# Reshaping a minibinder for a STAS/SEC14 domain-containing protein

The target is a STAS/SEC14 domain-containing protein from Photobacterium.

Target sequence: MLTMINLDIENAVAFSIDSKVTEDDMKRILLDAQAKTELHGKVVIFEQIENFDGIEFSALLEEVRYLFHAGISHVAKVAVVADKKWIEKIVKVEDKLFRKIDIKFFLPEEKDQAITFLKQQ

Starting binder: MEEKLEKEFDELLAAILKLAKEEIKEAGDDKEEKEKAVEEIFLIARRAFRRFIMIVFKLDDEEFIEKLYKKFRKFLREIRRLAQ

Predicted structure:
């Protein structure tokens, strides 16, 4: 289940994932991203992972097509909030991708730090 | 299940490659624009890979994970070659 979050940051696209990400879920995220990019020029992303049961392949393709069309340079910062076990798995993959990390990871108790990070220029 | 996931992964890479070729073609002969295109392609591809591989982690099959990682690194090298 996807829940859109209001972080009180005008150019933030913020959401929480709990289960599988569907194509409709991705369209909701991308519609918000498009609107905020048009209004502010750049966006920041806050992605909270409560539980990840996968992503529909069509949703993954929708995100890829959007990023190519809109240009990923309009995404200034990405904060991911996830539990320690998730972060450890992601970091293991990041090491194998030669350490060009474009996402900063935070524990659930560090949520305020994630918000502060997104507000910094 | 791994055969289906590998097929989907190959389809993902093929879709990214098609879009990447269009971006590289649009950069033309301008070296700065080519480098920018490659950097953006890499960011998009890595984001997609992270989302895909998180599904694969549930299988707890390190050999399969490593196989996909090797395919992905080869794909990124191919993108760089196309932009030269």
């Amino acid at each position: 289940m996807l829940t859109m979050i209001n972080l009180d940051i005008e150019n933030a696209v913020a959401f929480s994932i709990d289960s599988k990400v569907t194509e409709d879920d991705m369209k909701r995220i991308l519609l918000d991203a498009q609107a905020k990019t048009e209004l502010h020029g750049k966006v920041v992303i806050f992605e909270q992972i409560e539980n990840f049961d996968g992503i529909e392949f069509s949703a993954l393709l929708e995100e890829v097509r959007y990023l190519f069309h809109a240009g990923i340079s309009h995404v200034a910062k990405v904060a991911v909030v996830a539990d320690k076990k998730w972060i450890e798995k992601i970091v293991k993959v990041e090491d194998k991708l030669f350490r060009k990390i474009d996402i900063k990871f935070f524990l659930p108790e560090e949520k305020d730090q994630a918000i502060t990070f997104l507000k910094q220029q | 299940m791994e055969e289906k996931l590998e097929k989907e992964f190959d389809e993902l890479l093929a879709a990214i490659l098609k879009l990447a070729k269009e971006e590289i073609k649009e950069a033309g002969d301008d070296k700065e624009e080519k480098e920018k295109a490659v950097e953006e392609i890499f960011l998009i591809a890595r984001r997609a890979f992270r989302r895909f591989i998180m599904i694969v982690f549930k299988l707890d099959d390190e050999e399969f994970i490593e196989k996909l990682y090797k395919k992905f690194r080869k794909f990124l090298r191919e993108i760089r070659r196309l932009a030269q």

Every structure and verdict here comes from computed predictions of the interface, not from measurements of affinity.

## 1. I44W + E66D

Ile44, in the binder's second helix, rests on target Val64, Leu67, Phe68 and Ile72, while binder Glu66 pairs with target Lys96. What happens with a larger side chain at 44 and a shorter one at 66?

The result is far inferior by the score and is dropped. Trp44 hydrogen-bonds to the target's Leu67 backbone and reaches Val75 but leaves Val64, and Asp66 has no steady partner. Excess bulk, the lost salt bridge or both could be responsible.

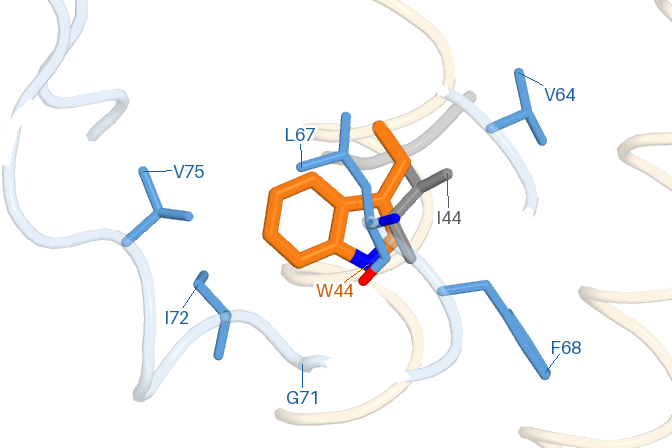
I44W beside target Val64, Leu67, Phe68 and Ile72, with the old side chain gray, the new one orange and target residues blue. Here and below, any dashes link polar atoms that lie close in one sampled model; the text goes by what most predictions agree on, which may be fewer bonds.

## 2. E23Y + R46Y

Binder Glu23, in the first helix, lies against target Phe68, and binder Arg46 grazes target Leu97 and Lys100. Do two tyrosines make a difference?

By the score it is a draw, so the start remains the working design. Tyr23 adds a hydrogen bond to the target's Phe68 backbone, and Tyr46 meets target Val93 and Leu97. Losses at binder Arg50 and Lys58 may offset these gains.

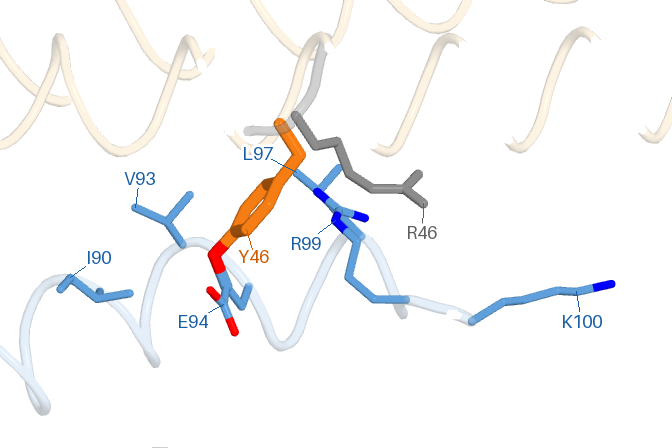
R46Y near target Val93 and Leu97.

## 3. E11D + F52Y

Binder Glu11 touches target Phe57, and binder Phe52 sits on target Leu60. How do two conservative replacements fare?

They are inferior by the score and are discarded. Asp11 keeps its contact, but Tyr52 hardly reaches the leucine. A hydroxyl may suit that nonpolar spot poorly, though the trial cannot separate the replacements.

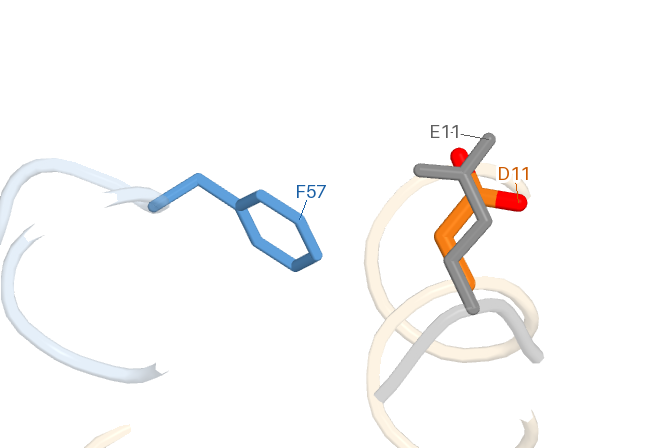
E11D beside target Phe57.

## 4. E40D + L43K

Glu40 and Leu43, in the binder's second helix, both touch target Ile72, and Leu43 also meets target Asp102. What follows from a shorter acid and a new positive charge?

This pair is superior by the score and enters the working design. Both new residues still touch target Ile72, and binder Tyr69 gains packing and a backbone hydrogen bond with target Val93. Lysine plausibly suits the nearby aspartate better than leucine does, although no salt bridge appears in this model.

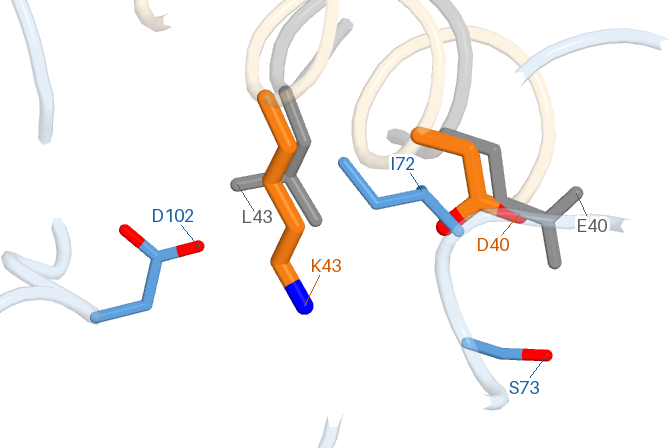
L43K + E40D with target Ile72, Ser73 and Asp102.

## 5. L19M + K36N

Binder Leu19 lies against target Arg65 and Phe68, while binder Lys36 only brushes target Ser73. Does it matter if they become methionine and asparagine?

The score is essentially unchanged, and neither is adopted. Met19 keeps both partners and Asn36 has none, suggesting that one flexible hydrophobe stands in for another and that Lys36 contributes little.

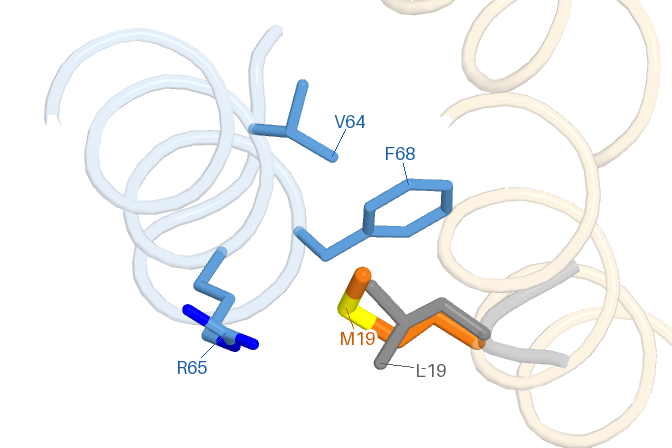
L19M beside target Arg65 and Phe68.

## 6. R46K + Y69L

In the working design, Arg46 touches target Phe98 and pairs with target Asp102. Tyr69, in the binder's third helix, covers target Val93 and Leu97. What do lysine and leucine do here?

They come out level by the score and are not kept. Lys46 loses the salt bridge and Leu69 the backbone hydrogen bond, but both preserve their packing, which may matter more.

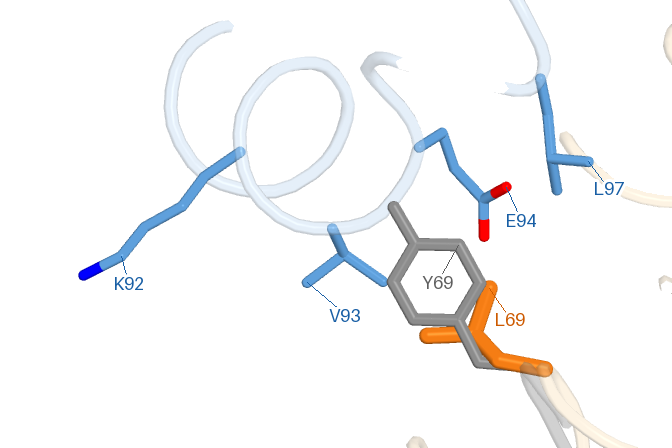
Y69L beside target Val93 and Leu97.

## 7. I44V + F57Y

Binder Ile44 occupies its hydrophobic patch, and binder Phe57 leans on target Lys89 and Ile90. What if one loses a carbon and the other gains a hydroxyl?

The score rates this variant inferior, and it is set aside. Val44 keeps all its partners. Tyr57 hydrogen-bonds to the target's Lys89 backbone and trades Ile90 for Val93, while binder Tyr69 loses Val93. That rearrangement, or looser filling by valine, may explain the decline.

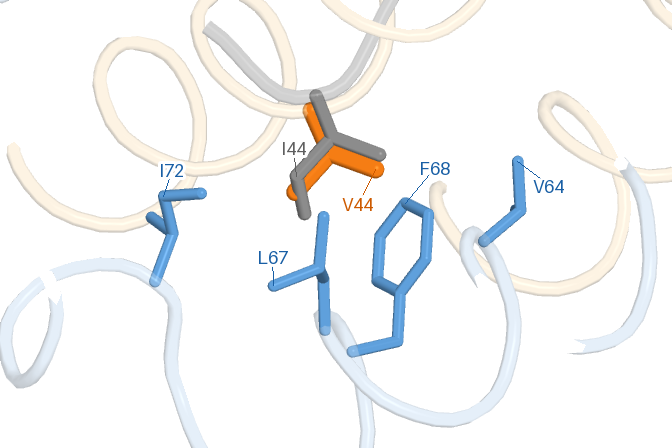
I44V among target Val64, Leu67, Phe68 and Ile72.

## 8. A48V + K58F

Binder Ala48 is just within reach of target Leu60 and Val64. Binder Lys58 pairs with target Asp53 and hydrogen-bonds to the backbone of target Phe52. How does a more hydrophobic second helix perform?

It is inferior by the score, so the working design stands. Val48 contacts both neighbors, but binder Ile44 loses target Val64. Phe58 finds target Trp86 yet gives up both polar links. Either exchange could be costly.

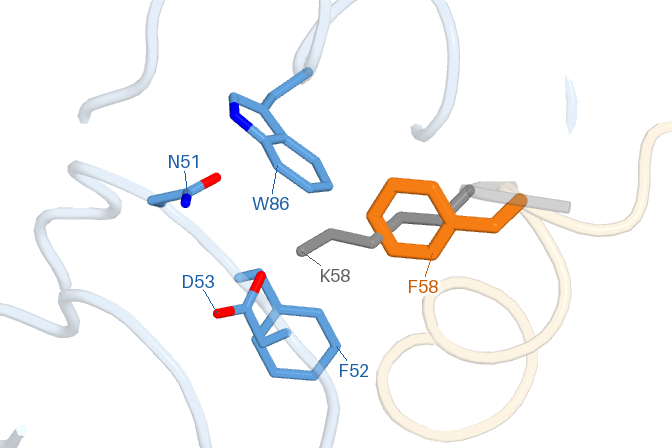
K58F near target Phe52, Asp53 and Trp86.

## 9. A48V + I55L

Binder Ile55 rests on Phe52 and Gly54 in a target loop. What happens when leucine there accompanies valine at the lightly engaged position 48?

Again the variant is inferior by the score and is left behind. Leu55 retains only the glycine. Val48 touches target Val64, and binder Ile44 once more loses that residue, hinting that valine crowds its neighbor.

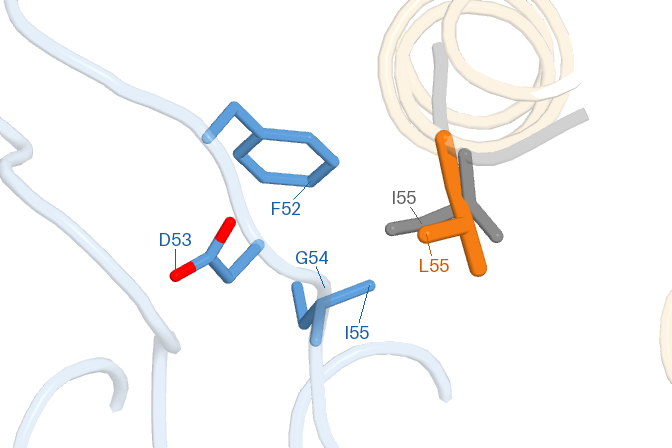
I55L beside target Phe52 and Gly54.

## 10. L19I + K58F

Binder Leu19 spans target Arg65 and Phe68, and binder Lys58 holds the target's Asp53 loop. How does isoleucine at 19 combine with phenylalanine at 58?

By the score, the combination is inferior, and it goes no further. Ile19 loses the arginine, while Phe58 lies on target Phe52 without lysine's polar bonds. Both Phe58 variants decline, which suggests that this loop prefers a charged donor, though neither isolates it.

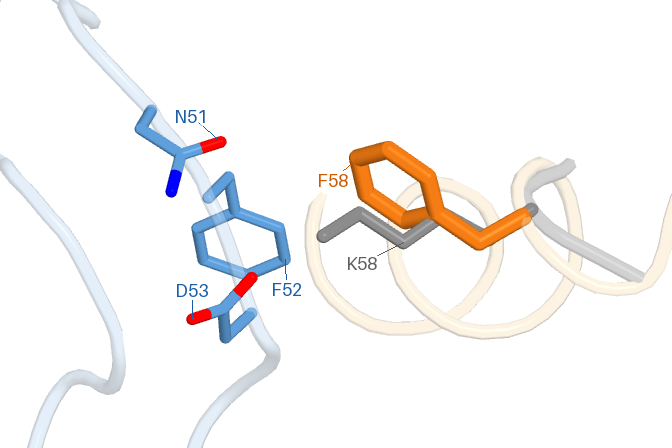
K58F with target Asn51, Phe52 and Asp53.

## 11. A20V + R46K

Binder Ala20 skims target Phe68, and binder Arg46 meets target Phe98 and Asp102. What do valine and lysine bring?

They prove inferior by the score and are not retained. Val20 settles on target Phe68, but binder Glu23 loses that ring and binder Ile16 loses target Val64. Since R46K was tolerated in trial 6, crowding by valine is the likelier cause.

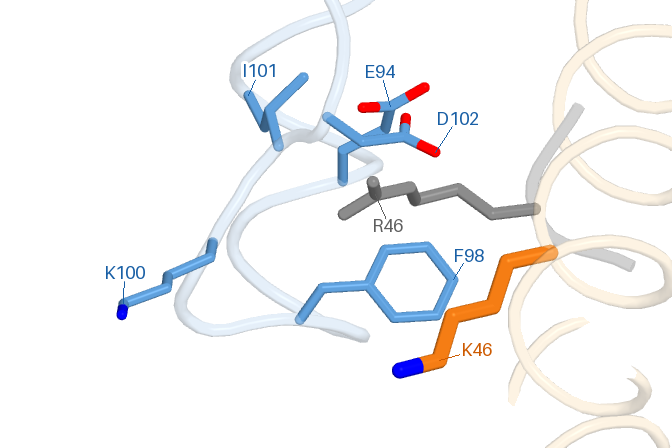
R46K near target Phe98 and Asp102.

## 12. L12F + A48K

Binder Leu12 nestles against target Phe57 and Leu60, and binder Ala48 faces target Leu60 and Val64. What comes of enlarging both?

The variant is far inferior by the score and is abandoned. No reliable pose emerges, so its contacts cannot be read. Extra bulk and a charge against this hydrophobic surface are plausible causes.

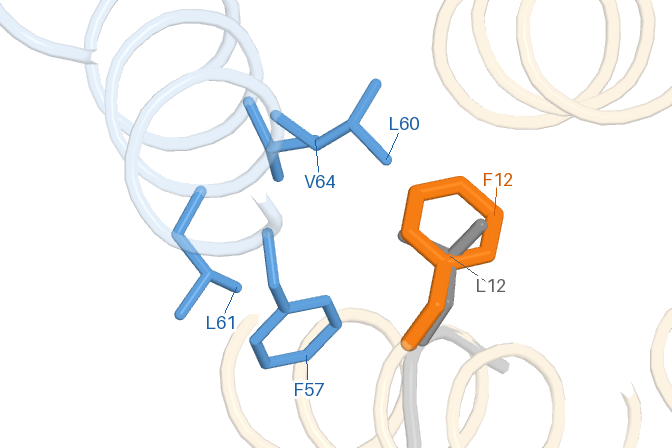
L12F with target Phe57, Leu60, Leu61 and Val64.

## 13. I44L + Y69E

Binder Ile44 reaches from target Val64 to Ile72, and binder Tyr69 covers target Val93 and Leu97. How do an isomer and an acid compare?

The score places them far below the working design, which stays. Leu44 loses target Ile72, and Glu69 pairs with target Lys96 but leaves Leu97. The binder's first helix also sheds contacts. Because leucine was tolerated at 69, hydrophobic cover may matter there, as may shape at 44.

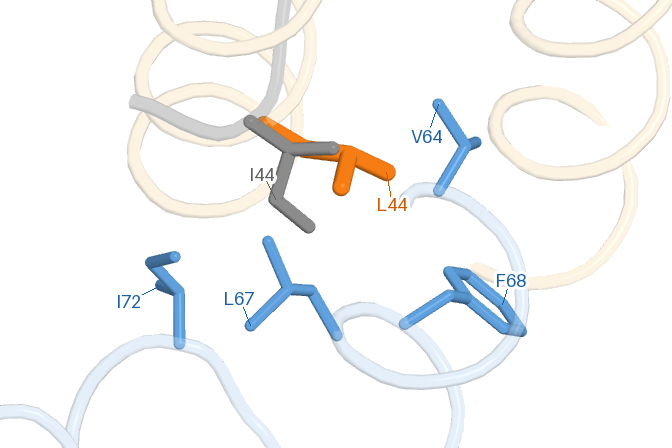
I44L among target Val64, Leu67, Phe68 and Ile72.

## 14. A20Q + F57T

Binder Ala20 sits at the edge of target Phe68, and binder Phe57 lies on target Lys89 and Ile90. What is the effect of two polar replacements?

This design is far inferior by the score and is dropped. Thr57 keeps only the lysine, probably being too small to replace the ring. Gln20 gains nothing, and the first helix loses the same contacts as with Val20.

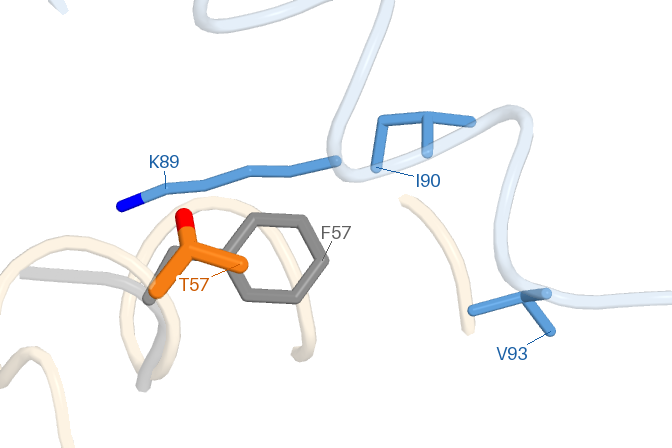
F57T beside target Lys89, Ile90 and Val93.

## 15. A15V + R46I

Ala15, in the binder's first helix, only just reaches target Leu61, while binder Arg46 engages target Phe98 and Asp102. What do two branched hydrophobes do?

They are superior by the score, and both join the working design. Val15 rests on target Leu61, and Ile46 on target Leu97, Arg99 and Ile101. Binder Lys43 takes over the salt bridge to Asp102. Added packing with that charge pair preserved may explain the gain, though neither replacement is tested alone.

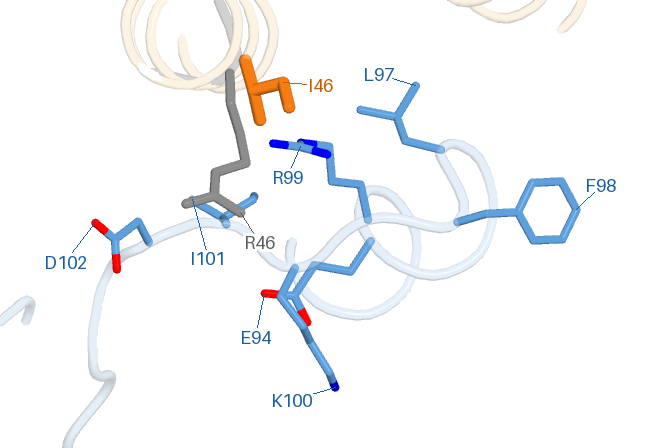
R46I near target Leu97, Arg99, Ile101 and Asp102.

## 16. I55N + F64L

Binder Ile55 now touches the target's Gly54 and Ile55, whereas binder Phe64 has no steady target contact. How do asparagine and leucine fare?

They are inferior by the score and are not carried forward. Asn55 hydrogen-bonds to the target's Ile55 backbone, but binder Lys58 loses its bond to target Phe52. Leu64 stays off the interface. Lost nonpolar packing or a change within the binder could be responsible.

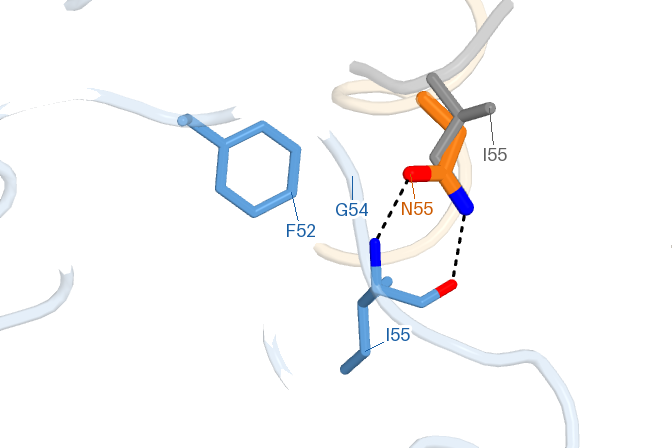
I55N beside target Phe52, Gly54 and Ile55.

## What the predictions favor

The best design comes from trial 15 and carries A15V + E40D + L43K + R46I. It is far superior to the start by the score, with a confidently predicted interface.

Final binder: MEEKLEKEFDELLAVILKLAKEEIKEAGDDKEEKEKAVEDIFKIAIRAFRRFIMIVFKLDDEEFIEKLYKKFRKFLREIRRLAQ

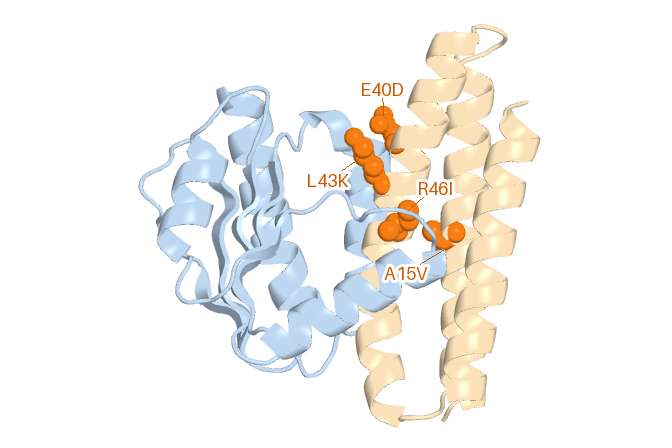
The final complex, with the target pale blue, the binder pale orange and side chains that differ from the start as orange spheres.

Since replacements come in pairs, preferences at single positions are inferences. The predictions favor closely fitted hydrophobes along the target's Phe57 to Ile72 surface: binder Leu12, Val15, Leu or Met at 19, Ile44 and Phe52. Across target Lys89 to Ile101, they favor binder Ile46, Phe57 and Tyr or Leu at 69. Charges belong opposite their partners, with binder Lys43 at target Asp102, Lys58 at target Asp53, and the unvaried Arg51 at target Glu47 and Glu63.

They argue against enlarging binder Ala20 or Ala48, reshaping Ile44 or Ile55, removing the charge at 58, and putting small polar or acidic residues at 57 or 69. A new contact seems of little value when it displaces a neighbor's packing.